# Nanobody variants against a YbjN domain-containing protein

The target was a YbjN domain-containing protein from a Planctomycetota bacterium.

Target sequence: MKFREIVDSIAAACNWQVTEEENGSICIEVPTGDDRTQMVLITDDVDIAEQPIVRYWSVIGPSEGIEFRRCLEENCKLAYGAFALKEEQLVLMDTQLVQDADPMEVGASIGNLAAYADRYERDLFEVDKY

Starting nanobody, numbered sequentially along the chain: QVKLEESGGGLVQAGGSLRLSCAASGSIDEIHSIGWFRQAPGKEREFVADITRKLGVRYYADSVKGRFTIYRDNYKNTVYLQMNSLKPEDTAVYYCNAWDLDADVDYWGQGTQVTVSS

All structures here were predicted, and the binding outcomes were computed from their interfaces rather than measured.

## CDR2 and the target's helices

The first variant, Leu55Ile, was predicted to diminish binding relative to the starting design, which served as the reference. In the binder's CDR2, Leu55 had rested against target Phe83, Tyr120 and Asp123 and made backbone hydrogen bonds to Glu67 and Asp123. Isoleucine branches closer to the backbone and may have fitted this arrangement poorly, but no reliable complex emerged to show how.

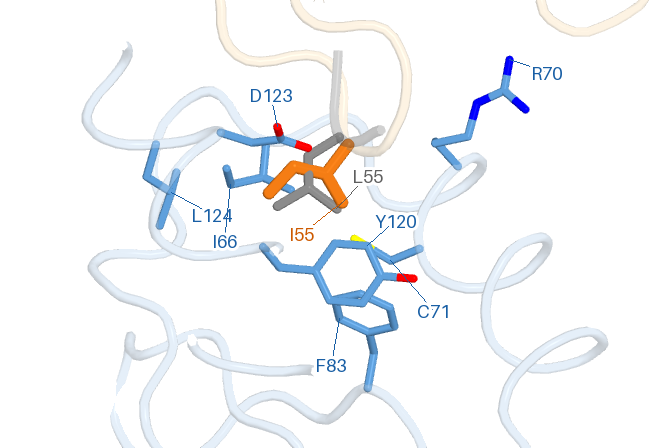
Leu55Ile near target Phe83, Tyr120 and Asp123, with the old side chain in gray, the new one in orange and target residues in blue. These views use one predicted model apiece and draw its polar contacts as dashes; only those that persist from model to model count as bonds in the text.

Combining Asp50Asn, Leu55Ile and Tyr59Ala also reduced predicted binding. These CDR2 changes removed the charge that paired with target Lys129 and the tyrosine that hydrogen-bonded to the backbone of target Asp123 and Leu124. The binder's placement was uncertain, and the loss could not be assigned to one change.

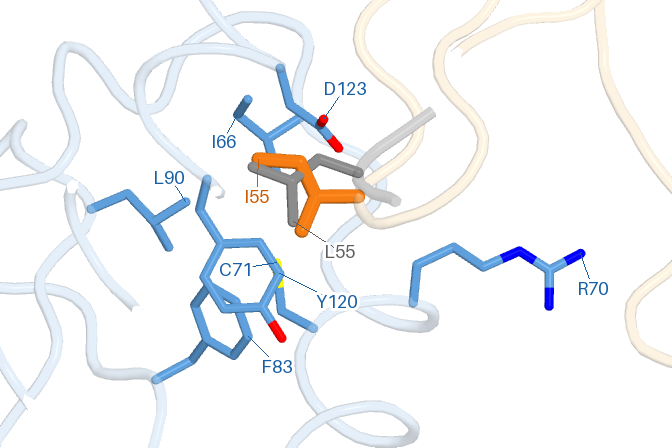
Leu55Ile near target Ile66, Phe83 and Tyr120.

Tyr59Glu was predicted to be damaging. Besides its hydrogen bonds, binder Tyr59 had lain against target Glu126. A shorter, acidic side chain might suit this already acidic stretch poorly, although the model gave no dependable pose.

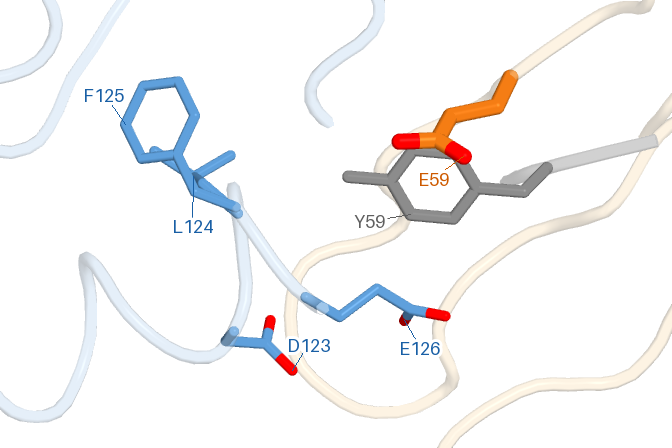
Tyr59Glu beside target Asp123, Leu124 and Glu126.

With Tyr59Lys, predicted binding was again reduced, and the docking remained unresolved. Since neither charge helped, the site probably depended on tyrosine's ring and hydroxyl more than on electrostatics.

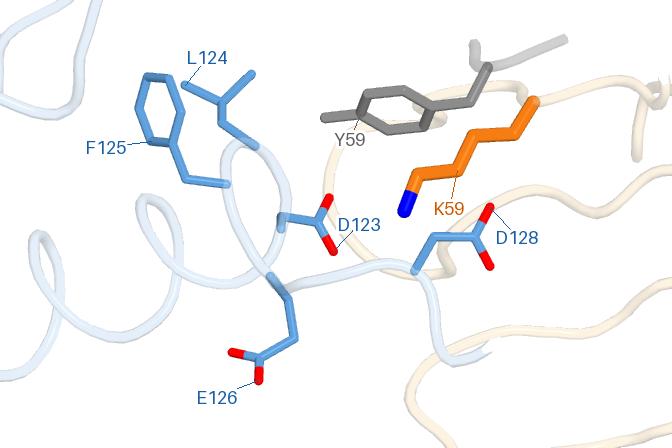
Tyr59Lys beside target Leu124, Glu126 and Asp128.

Arg53Gly, Leu55Ile and Trp99Tyr together were predicted to boost binding greatly, and this variant became the reference. The binder shifted on the target. Its Ile55 now nestled against target Arg70, Glu74, Phe83 and Leu124, while position 53 went from grazing Arg70 to grazing Asp123 and Leu124. In CDR1, His32 left target Arg122, hydrogen-bonded to Asp123 and met Val127. In CDR3, Tyr99 kept no lasting contact, whereas tryptophan had touched target Val127 and Lys129.

Leu55Ile alone had been unfavorable, so its effect evidently depended on the accompanying changes. Perhaps the small, flexible Gly53 let CDR2 settle differently, but no variant isolated it.

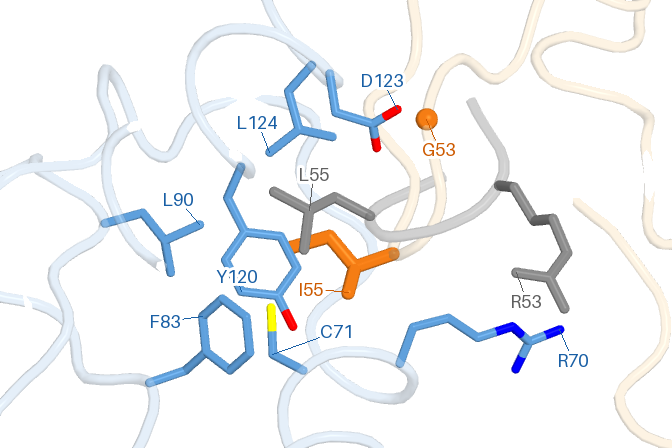
Leu55Ile and Arg53Gly near target Arg70, Phe83, Asp123 and Leu124.

## CDR3 and the target's C-terminal tail

Asp106His was predicted to be advantageous and was carried into the reference. The CDR3 aspartate had lacked a persistent partner, whereas histidine hydrogen-bonded to the backbone of target Lys129 and leaned against Tyr130. Binder Tyr99 also came into contact with Lys129. A ring that can both pack and donate a hydrogen bond seemed well suited to the tail.

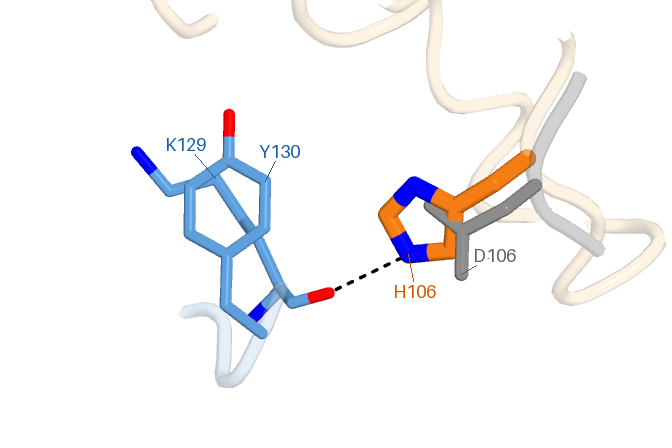
Asp106His beside target Lys129 and Tyr130.

Predicted binding was reduced by Tyr99Gln. Glutamine did not keep the tyrosine's contact with target Lys129, and binder Phe47 and Asp50 lost their hold on target Tyr130. New contacts from binder Thr52, Tyr59 and Arg72 did not compensate. The aromatic ring may have helped position the tail by supporting the lysine's hydrocarbon stem.

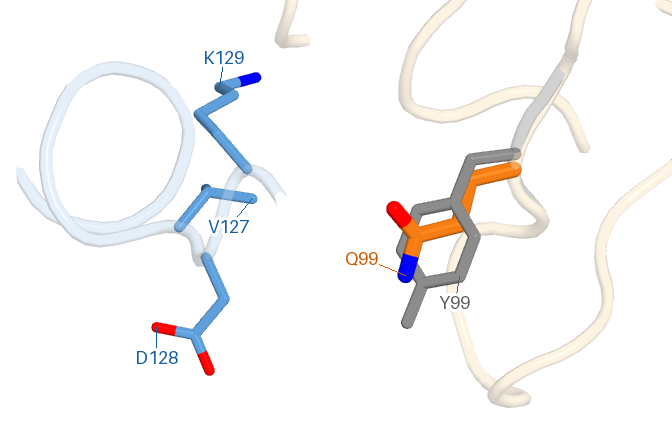
Tyr99Gln near target Val127, Asp128 and Lys129.

## CDR1 and CDR2 across the helices and loops

A variant with Glu30Asp, Gly53Arg and Ile55Leu was predicted to diminish binding sharply. Binder position 30, in CDR1, had no sustained contact with either acid. With the two original CDR2 residues back, much of the starting arrangement returned: Leu55 lay against target Tyr120 and Asp123, and binder His32 gave up Asp123 and Val127 for Arg122. Tyr99 was still present, which suggested that positions 53 and 55 had largely driven the earlier shift.

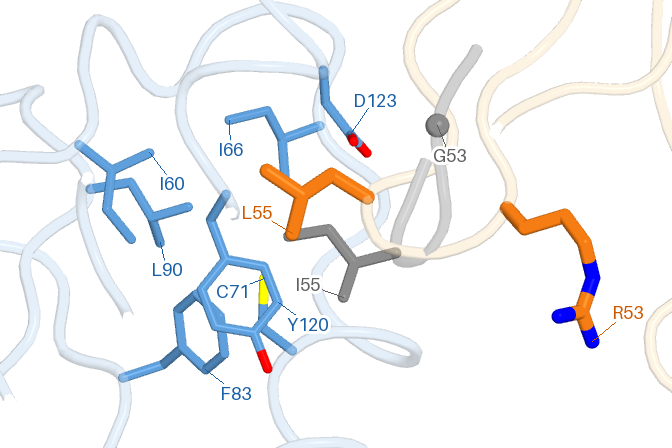
Ile55Leu and Gly53Arg near target Ile66, Phe83, Tyr120 and Asp123.

Gly56Phe was predicted to be severely damaging. Binder Gly56 had formed a backbone-to-backbone hydrogen bond with target Glu67, and the variant could not be placed with confidence. Such a close approach may have left no room for a ring, or required a backbone shape that glycine adopts most easily.

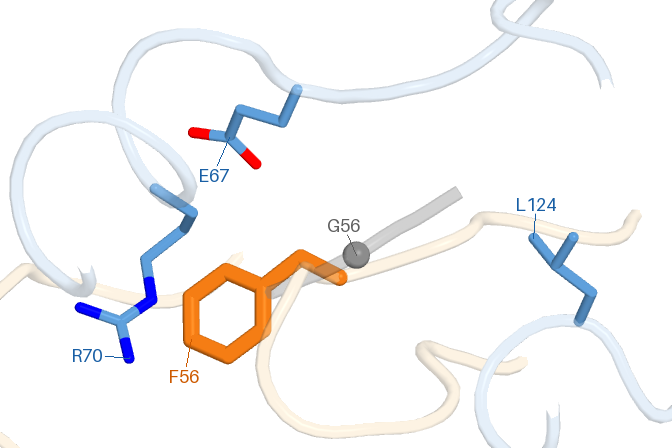
Gly56Phe near target Glu67, Arg70 and Leu124.

In CDR1, Ser33Phe greatly reduced predicted binding. Serine had only brushed target Lys129 and Tyr130. Phenylalanine pressed against Lys129, but binder Tyr99 lost that residue, and binder Asp50 and His106 no longer packed against Tyr130. Despite added contacts from binder Ile55 and Arg58, the large ring appeared to cost more than it supplied by crowding the tail.

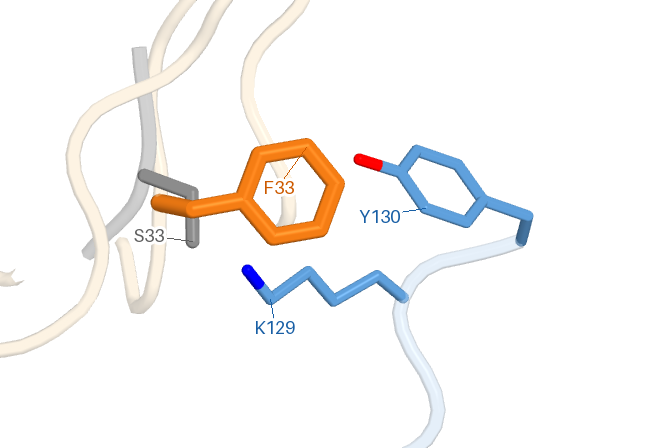
Ser33Phe beside target Lys129 and Tyr130.

Gly53Asp, Arg58Tyr and Leu101Ile were jointly predicted to diminish binding substantially. In the reference, binder Arg58 had hydrogen-bonded to the backbone of target Gly65, and binder Leu101 had touched Val127. No credible pose was obtained. An acid at binder position 53 might have been repelled by target Asp123, but this variant could not separate the three effects.

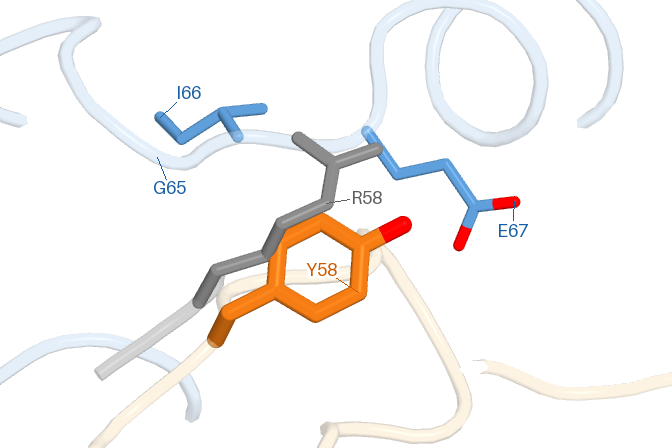
Arg58Tyr beside target Gly65, Ile66 and Glu67.

Predicted binding was also much reduced with Ile55Ala, Gly56Asn and Val57Ile. This CDR2 stretch had covered target Phe83 and Leu124 and run along the Gly65–Glu67 loop, with Val57 touching Gly65, Ile66 and Leu124. Lost hydrophobic bulk at 55 or added bulk at 56 and 57 could have spoiled the fit, though the complex was too uncertain to tell.

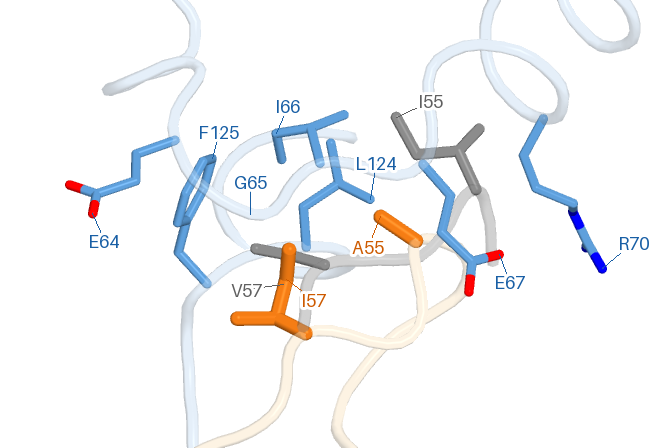
Ile55Ala and Val57Ile near target Gly65, Ile66, Arg70 and Leu124.

Ser33Thr was predicted to boost binding, and the reference took on this change. Threonine turned serine's glancing contact into packing against target Lys129, without the losses seen with phenylalanine. One extra methyl group apparently filled the available space without displacing its neighbors.

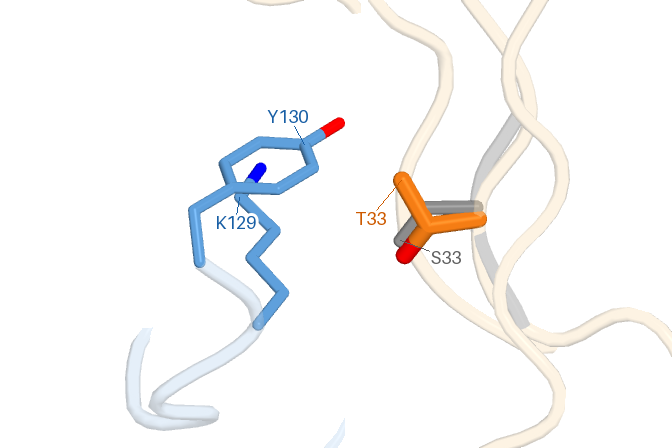
Ser33Thr beside target Lys129 and Tyr130.

The CDR2 combination Ile51Leu, Thr52Gln and Lys54Asn was predicted to be damaging. Leu51 stayed against target Glu67. Gln52 preserved threonine's contacts with target Lys129, reached Val127 and added hydrogen bonds to the backbone of Asp123 and Leu124. Asn54 gained a backbone hydrogen bond to target Arg70 but lacked lysine's salt bridge with Glu74. That lost charge pair may have outweighed the additions, although it was not tested alone.

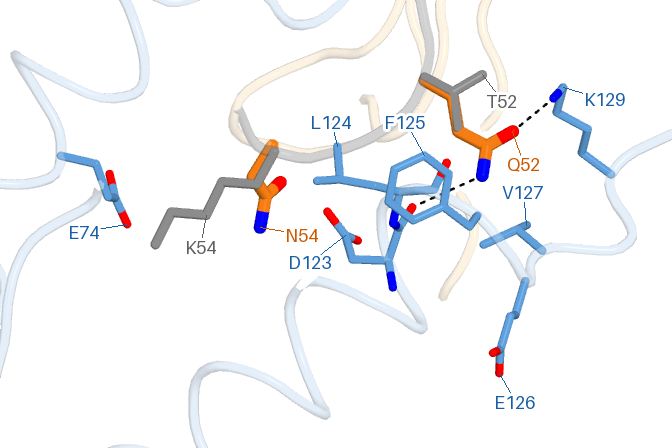
Thr52Gln and Lys54Asn near target Glu74, Asp123, Leu124 and Lys129.

For Thr52His, Gly53Arg and Ile55Thr, predicted binding was greatly reduced. These changes replaced the binder threonine that hydrogen-bonded to target Lys129, restored a long side chain at 53 and put a smaller, polar one at the site by target Phe83 and Leu124. Any of them could have contributed, and no trustworthy pose was available to distinguish them.

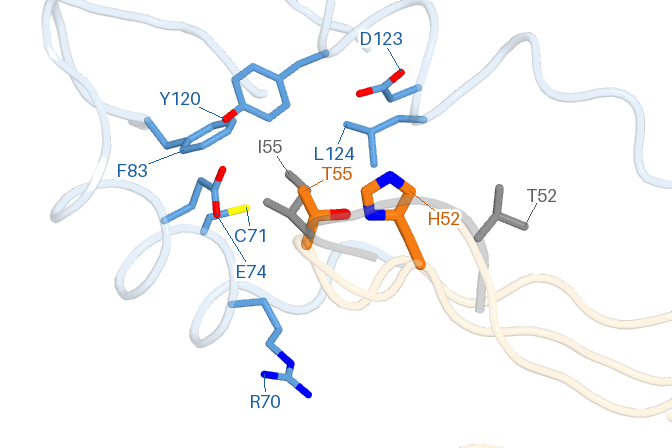
Ile55Thr and Thr52His near target Arg70, Phe83, Asp123 and Leu124.

## CDR3 at target Val127

Leu101Ile was predicted to be tolerated, with binding essentially unchanged, and the reference kept leucine. Both side chains rested on target Val127, and only the contacts between binder Arg58 and target Gly65 altered a little. This result suggested that the large loss in the earlier variant containing Leu101Ile had come from Gly53Asp, Arg58Tyr or both.

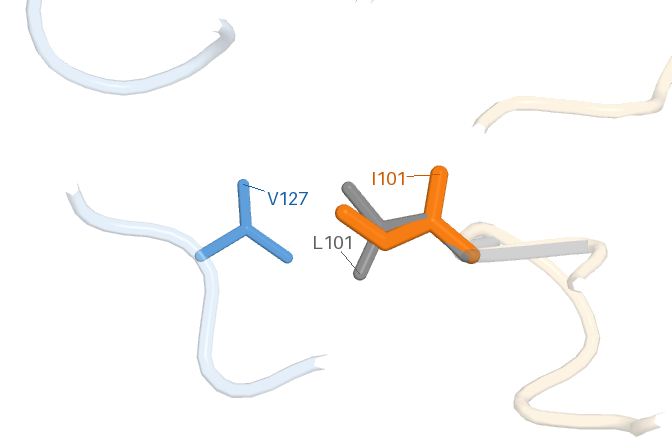
Leu101Ile beside target Val127.

## The overall interface

The best design carried Ser33Thr, Arg53Gly, Leu55Ile, Trp99Tyr and Asp106His. Its interface was modelled with confidence, and its predicted binding was greatly improved over the start.

Final nanobody: QVKLEESGGGLVQAGGSLRLSCAASGSIDEIHTIGWFRQAPGKEREFVADITGKIGVRYYADSVKGRFTIYRDNYKNTVYLQMNSLKPEDTAVYYCNAYDLDADVHYWGQGTQVTVSS

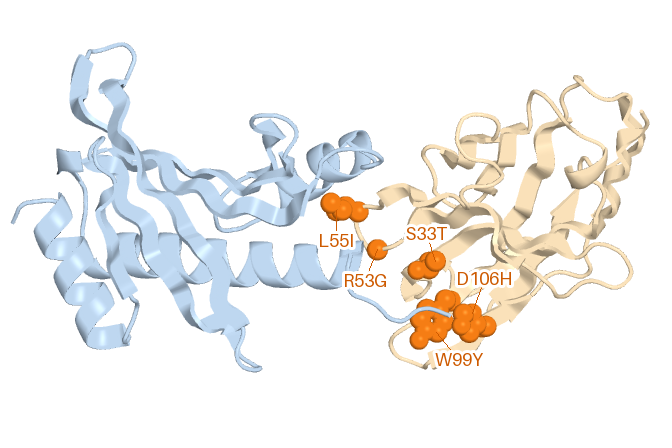
The whole final complex, with the target in pale blue, the binder in pale orange and side chains that differ from the start as orange spheres.

At the target's helices and the Gly65–Glu67 loop, the predictions favored a compact CDR2. Binder Ile55, in combination with Gly53, supplied hydrophobic packing against target Phe83 and Leu124. Gly56 and Arg58 paired with the target loop's backbone, with Val57 packed between them. Binder Lys54 offered a positive charge to target Glu74, while His32 and Tyr59 hydrogen-bonded to target Asp123 and Leu124, respectively.

At the target's tail, the predictions favored surrounding Lys129 with an acid at binder position 50, small threonines at 33 and 52, and an aromatic ring at 99. Target Tyr130 was held by binder Phe37, Phe47, Asp50 and His106, and target Val127 accepted either leucine or isoleucine at binder position 101.

The predictions argued against bulky rings at binder positions 33 and 56, glutamine at 99, and, in the starting pose, either charge at 59 or isoleucine at 55 on its own. Combinations that replaced Gly53, Lys54 or Ile55 were also disfavored, and extra contacts were a poor trade when established ones were lost.